A minibinder against a Methylosinus plasmid maintenance system killer protein

The target was a plasmid maintenance system killer protein from Methylosinus, or possibly one domain of it.

Target sequence: MIESFKSKALKRYWTKGDETGVRADWRKKVRIILSRLDVVRVPEEMNTPGLGFHQLKGDQASRYAVSVSRNWRITFGWKGENAADVDMEDYHGE

Starting 86-residue binder: SREEIIKRLAELFAEMDKIKDPDKQLDLMAEILGIDVDKILDVRGEVFKYLDKNDIPIGVGEWTPENALFLAKIYAEQYEKVIARQ

Predicted complex (target, then binder):
Amino acid sequence: MIESFKSKALKRYWTKGDETGVRADWRKKVRIILSRLDVVRVPEEMNTPGLGFHQLKGDQASRYAVSVSRNWRITFGWKGENAADVDMEDYHGE
Amino acid sequence: SREEIIKRLAELFAEMDKIKDPDKQLDLMAEILGIDVDKILDVRGEVFKYLDKNDIPIGVGEWTPENALFLAKIYAEQYEKVIARQ
């Protein structure tokens, strides 16, 4: 399950259906990603073709990312069986 | 044919770590299925629903030729359902 959001825009989109904070051409991709994230029980279940799943590095090594677009990703932490602090971030080519 | 689609998808999925650009991975999947990018997202959505409904833990552990083939069969089946809705 998704237990918390860092992004207020993703929180409104997921919990209330308020899509105004999500760019229109990303809405389908974001909805499908969040729907999968809500049902997986370990972060590695996001490791499927086309999502770009990876663990972040350095001081964010407890967090994971999946791709929304070339420049944007959804990041999240993990607590027990739940995704936590779900955010949407501009990607810096690492 | 369905068998050729499954073979090509399984080969792609078994080499998933070698394709570092996730958009390129989606483009190759769409090319194998003969559909555009918007339709590949529909197929992916149906695959994710199928995995959840059947409690299938794809992605856990390392990718192997066996689980790549298994996922490819699911993709081919959901692809057929998506195009049959037309």
């Amino acid at each position: 399950m998704i237990e918390s959001f860092k992004s207020k825009a993703l929180k409104r989109y997921w919990t209330k259906g308020d899509e105004t904070g999500v760019r229109a051409d990303w809405r389908k991709k974001v909805r499908i990603i969040l729907s999968r994230l809500d049902v997986v029980r370990v972060p590695e279940e996001m490791n499927t073709p086309g999502l770009g799943f990876h663990q972040l590095k350095g001081d964010q090594a407890s967090r994971y990312a999946v791709s929304v677009s070339r420049n944007w990703r959804i990041t999240f932490g993990w607590k027990g069986e739940n995704a936590a602090d779900v955010d949407m971030e501009d990607y810096h080519g690492e | 044919s369905r068998e050729e689609i499954i073979k090509r998808l399984a080969e792609l999925f078994a080499e998933m770590d070698k394709i570092k650009d996730p958009d390129k991975q989606l483009d190759l999947m769409a090319e194998i299925l003969g559909i555009d990018v918007d339709k590949i997202l529909d197929v992916r959505g149906e695959v994710f629903k199928y995995l959840d409904k059947n409690d299938i833990p794809i992605g856990v552990g390392e990718w192997t030729p066996e689980n790549a083939l298994f996922l490819a069969k699911i993709y081919a089946e959901q692809y057929e359902k998506v195009i049959a809705r037309q």

The site combined a helical face, bearing target Lys28, Lys29, Ile32, Arg36 and Val39, with a neighbouring stretch that included Arg41, Glu45 and the loop from Asn47 to Gly52. The binder's third helix lay along the helical face, while its other helices and a loop met the adjoining stretch. All structures and binding effects described here came from computation rather than measurement. Each round made one or more replacements in the parent, the best design up to that point.

Round 1. F48V was predicted to bind far worse. In the binder's third helix, Phe48 had packed against target Ile32, Arg36, Thr48 and Leu51, whereas the variant could not be placed reliably. Valine was probably too short to span this largely nonpolar patch.

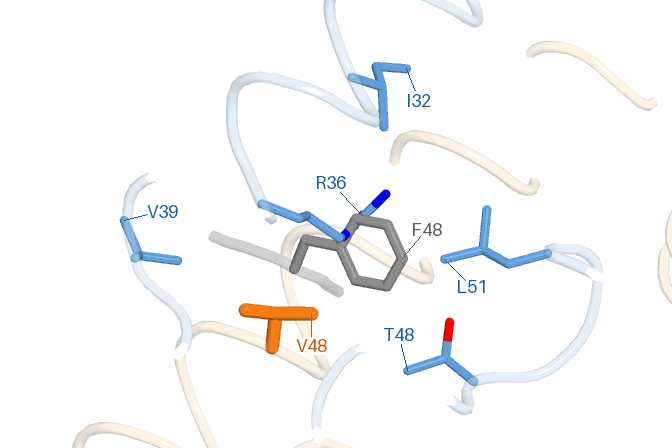
F48V near target Ile32, Arg36, Thr48 and Leu51, with the old side chain gray, the new one orange and target residues blue. Only one of the repeated predictions is pictured each time, with dashes for its possible hydrogen bonds; the description keeps to bonds found in a majority of the models.

Round 2. With D38L, the modelled interface deteriorated sharply. Binder Asp38, also in the third helix, had formed a salt bridge with target Lys28. Leucine could offer no such pairing, which may have contributed to the lack of a dependable binding pose.

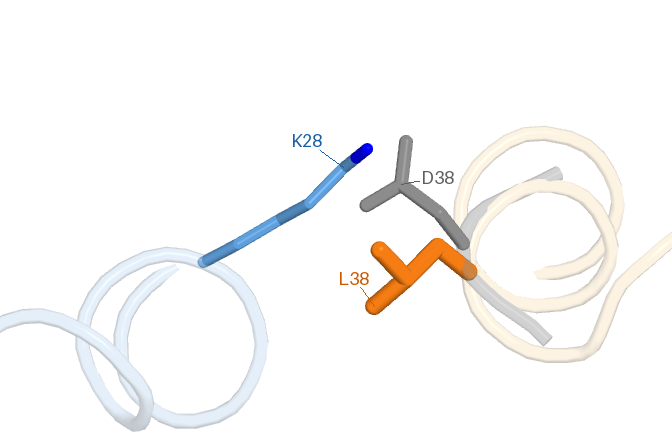
D38L overlaid on the parent's pose, beside target Lys28.

Round 3. D38K/G59K/W63L was predicted to bind much worse, and its placement was uncertain. It put a like charge where the binder had paired with target Lys28, enlarged a loop glycine that grazed target Glu44 and Asn47, and removed a tryptophan that hydrogen-bonded to the Asn47 backbone and packed against Pro49. No single replacement could be blamed.

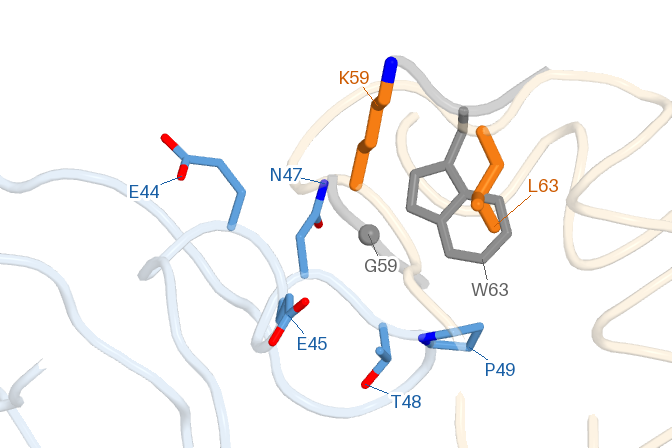
W63L and G59K overlaid on the parent's pose, near target Glu44, Asn47 and Pro49.

Round 4. D42L caused a large deterioration in the modelled interface. One helical turn from position 38, binder Asp42 had made its own salt bridge to target Lys28. No convincing pose remained, suggesting that the acidic group mattered here.

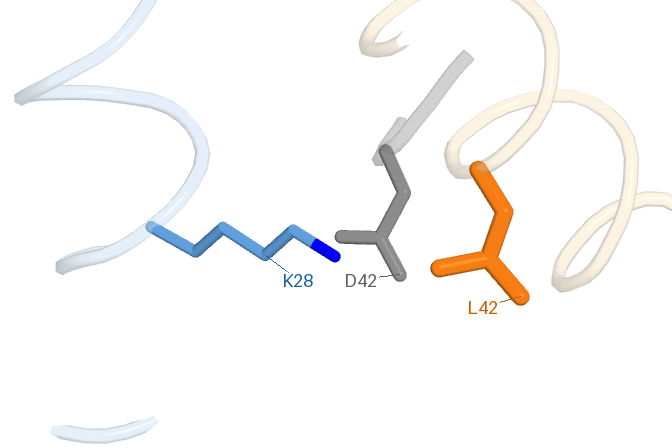
D42L beside target Lys28.

Round 5. P22R was predicted to bind far worse. Pro22, in the binder's second helix, had nestled against target Gly50, Gly52 and Ser67. The variant found no settled position, perhaps because a long, charged side chain could not fit where a compact ring had.

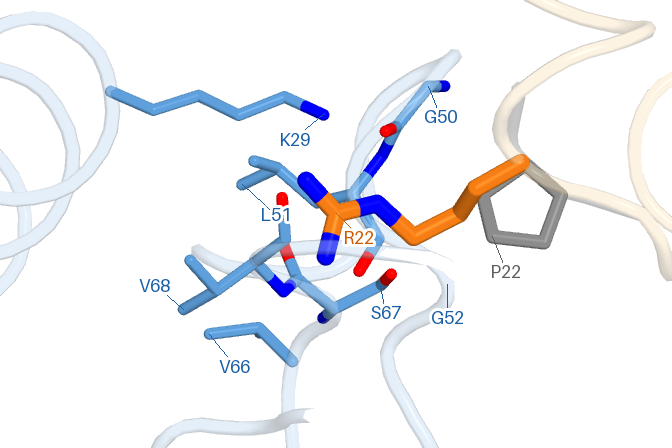
P22R overlaid on the parent's pose, near target Gly50, Gly52 and Ser67.

Round 6. The modelled interface deteriorated greatly with F13L. Phe13, in the binder's first helix, had rested on target Pro49. Although leucine was also hydrophobic, it gave no reliable complex, possibly because of its shorter reach or branched shape.

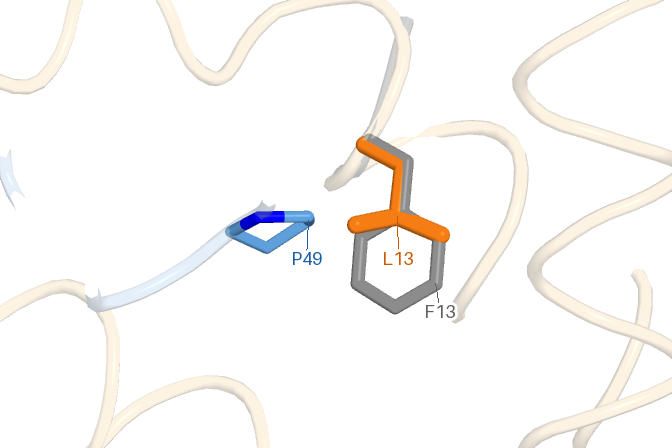
F13L overlaid on the parent's pose, beside target Pro49.

Round 7. D42M was predicted to bind much worse, again without a trustworthy pose. Flexible methionine served no better than leucine, which pointed to loss of the binder's salt bridge with target Lys28 as the shared cause.

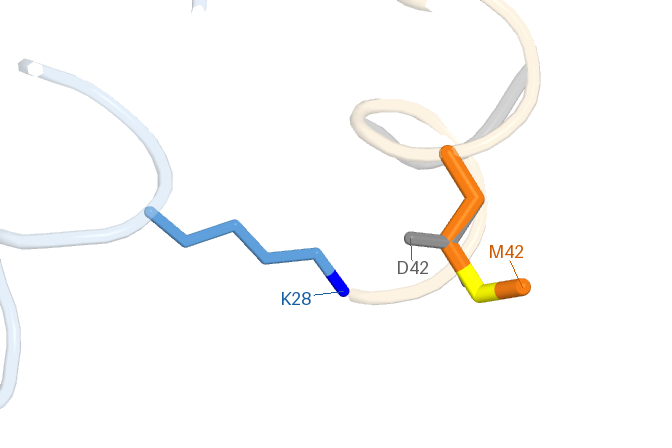
D42M overlaid on the parent's pose, beside target Lys28.

Round 8. With P57R, the modelled interface improved, and the variant became the parent. The proline in this binder loop had only brushed target Glu45. Arginine formed a salt bridge with it and packed against target Arg41, despite their like charges. This fuller contact seemingly outweighed the loss of packing between binder Val60 and target Glu45, and between binder Trp63 and target Asn47.

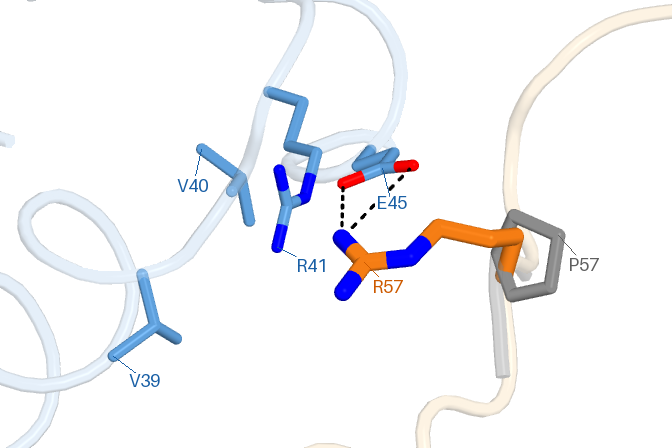
P57R near target Arg41 and Glu45.

Round 9. L71N was predicted to bind worse. Leu71, in the binder's fourth helix, had packed on target Pro49, but asparagine made no lasting contact. Several other contacts shifted, including a gain by binder Val60 at target Asn47. The proline ring appeared to prefer a nonpolar neighbour.

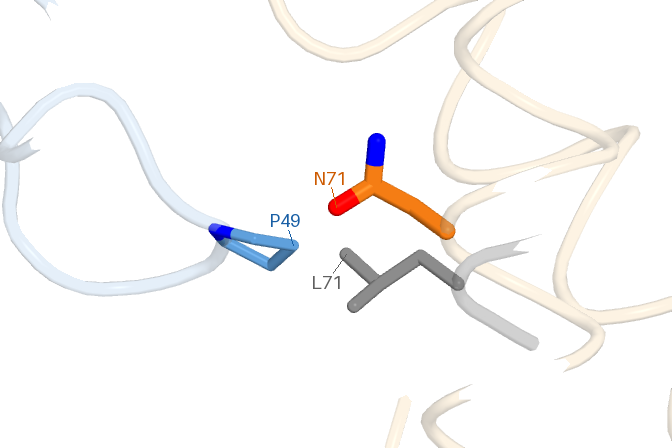
L71N beside target Pro49.

Round 10. M16K was predicted to bind better and was carried forward. In the binder's first helix, methionine had packed against target Asn47, Thr48 and Pro49. Lysine gave up Thr48, kept the other two and added a hydrogen bond to Asn47. Its hydrocarbon stem and polar tip plausibly suited this mixed surface, although contacts around target Gly50 and Ile32 also changed.

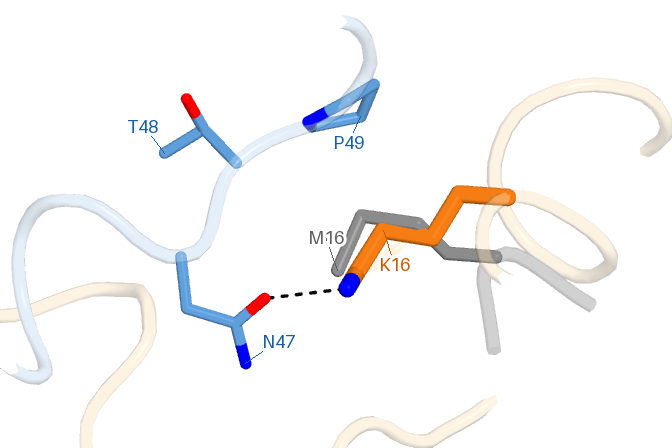
M16K near target Asn47, Thr48 and Pro49.

Round 11. F13M left the modelled interface essentially unchanged, and the parent stayed. Methionine packed on target Pro49 as phenylalanine had. An aromatic ring thus seemed dispensable given enough reach, though leucine had been tried in an earlier parent.

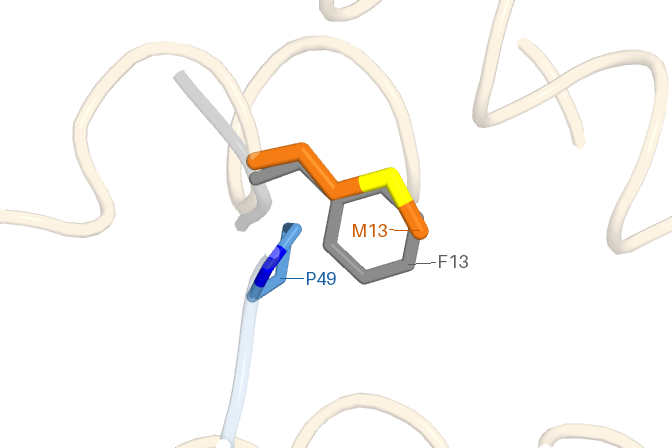
F13M beside target Pro49.

Round 12. R57L was predicted to bind about as well as the parent and was not adopted. Leucine exchanged the salt bridge to target Glu45 for packing, and no longer met target Arg41. Binder Val60 also reached target Glu44. Position 57 therefore seemed to benefit from a substantial side chain, charged or not.

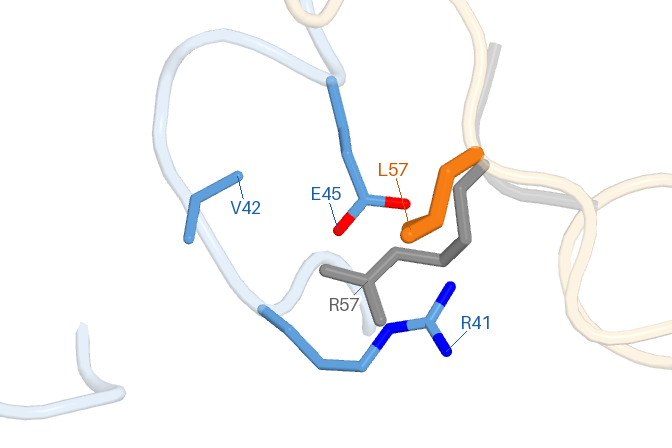
R57L near target Arg41 and Glu45.

Round 13. With L41Q/D42E/G59V, the modelled interface deteriorated. Binder Gln41 still packed on target Lys28 and Lys29, and Val59 gained packing on target Val42 and Glu45. However, binder Glu42 made no steady contact despite its charge, and Asp38 also lost its bridge to target Lys28. Leaving that lysine unpaired was a plausible cause, but the replacements were not separated.

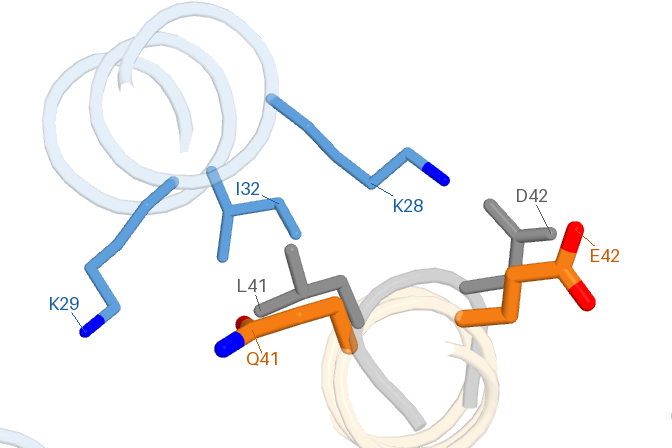
L41Q and D42E near target Lys28, Lys29 and Ile32.

Round 14. D52E made little difference to predicted binding and was not kept. Both acids packed against target Val39 from the binder's third helix, so the extra methylene apparently added nothing useful.

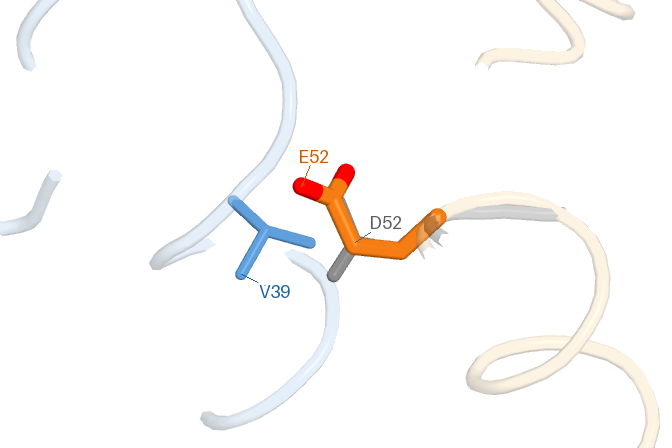
D52E beside target Val39.

Round 15. K16F/G59T/V60F was predicted to bind worse. Binder Phe16 retained packing on target Pro49 but lost the hydrogen bond and packing with Asn47. In the binder's loop, Thr59 gained contact with target Glu45, while Phe60 lost it and only skimmed Asn47. The missing hydrogen bond may have mattered, though either loop replacement could have contributed.

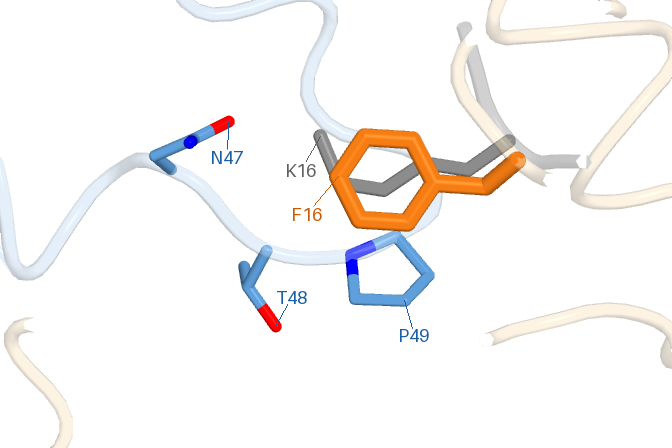
K16F near target Asn47, Thr48 and Pro49.

Round 16. E15Q/R44M/P65D improved the modelled interface, giving a new parent. In the binder's third helix, Arg44 had packed only on target Ile32, whereas methionine also reached Gly50 and Leu51. The binder's second helix gained contacts with target Gly50 and Gly52, while binder Asp38 lost its salt bridge. Positions 15 and 65 made no steady target contact before or after. A nonpolar side chain on a nonpolar patch was an attractive explanation, but R44M was never tried alone.

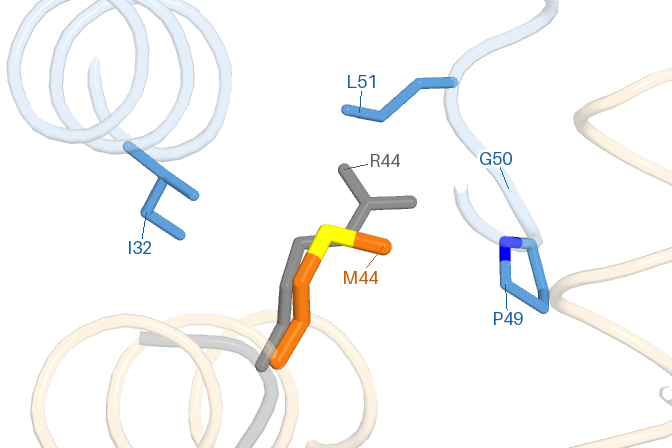
R44M near target Ile32, Gly50 and Leu51.

Round 17. G45A/F70L/K73E was predicted to bind much like the parent, which was retained. Alanine turned a glancing contact between the binder's third helix and target Ile32 into packing, with no evident net benefit. Positions 70 and 73, in the fourth helix, had no sustained target contact in either design.

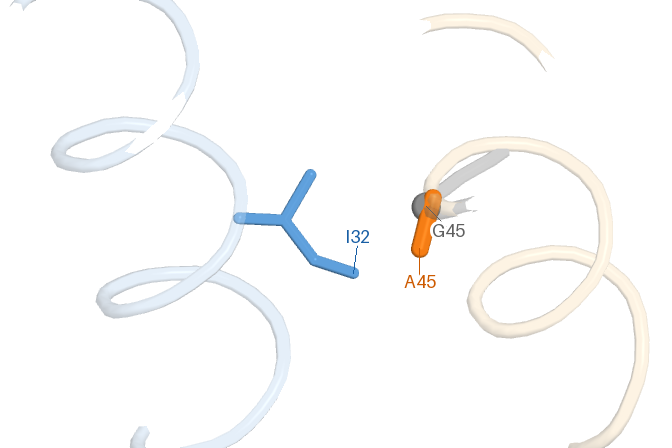
G45A beside target Ile32.

Round 18. K73E alone left the modelled interface about the same and was not carried forward. Neither side chain engaged the target steadily, which probably explained why reversing the charge had so little effect.

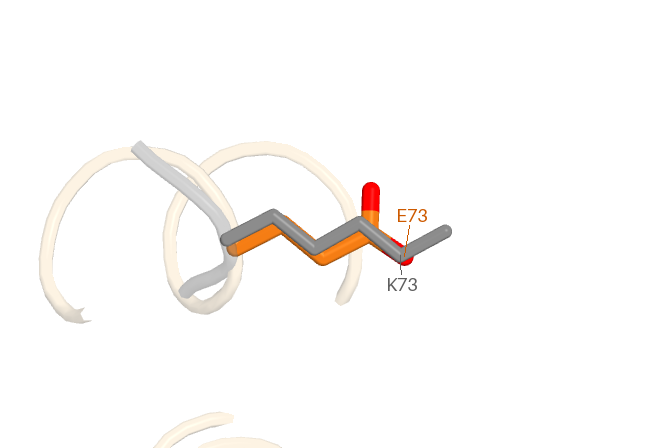
K73E, with no target residue close enough to be drawn.

The best design was that of round 16, carrying E15Q/M16K/R44M/P57R/P65D. Its interface was modelled with confidence, and it was predicted to bind far better than the starting design.

Final sequence: SREEIIKRLAELFAQKDKIKDPDKQLDLMAEILGIDVDKILDVMGEVFKYLDKNDIRIGVGEWTDENALFLAKIYAEQYEKVIARQ

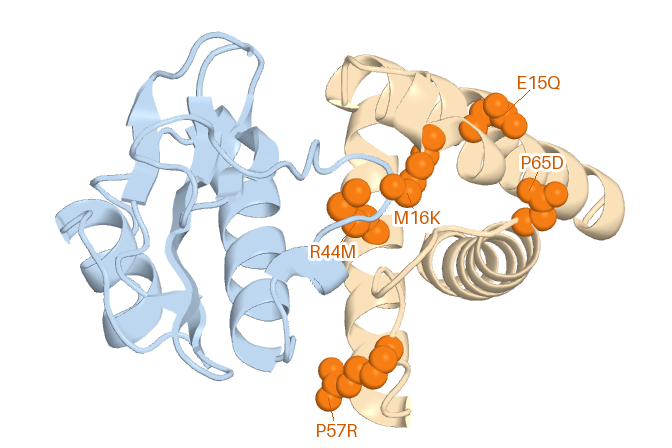
The final complex, with the target pale blue, the binder pale orange and side chains that differ from the start shown as orange spheres.

The predictions favored nonpolar cover for two patches on the target. At Ile32 and Leu51, this came from the large ring of binder Phe48, joined by Met44 in the best combination. At target Pro49, it came from binder Leu71 and a long hydrophobic residue, phenylalanine or methionine, at position 13. Compact binder Pro22 suited the surface at target Gly50 and Gly52, where Gln25 and Leu26 of the binder also met Gly50.

Among polar contacts, the predictions favored lysine at binder position 16, hydrogen-bonded to target Asn47, and aspartate at 42, paired with target Lys28. Binder Asp38 was also best retained, although its salt bridge was absent from the final model, so contacts alone did not explain its importance. Position 57 accepted arginine or leucine against target Glu45, while position 52 tolerated either acid and position 73 either charge. The replacements to avoid, by these predictions, were valine at 48, leucine at 13, arginine at 22, asparagine at 71, and hydrophobic residues in place of the aspartates facing target Lys28.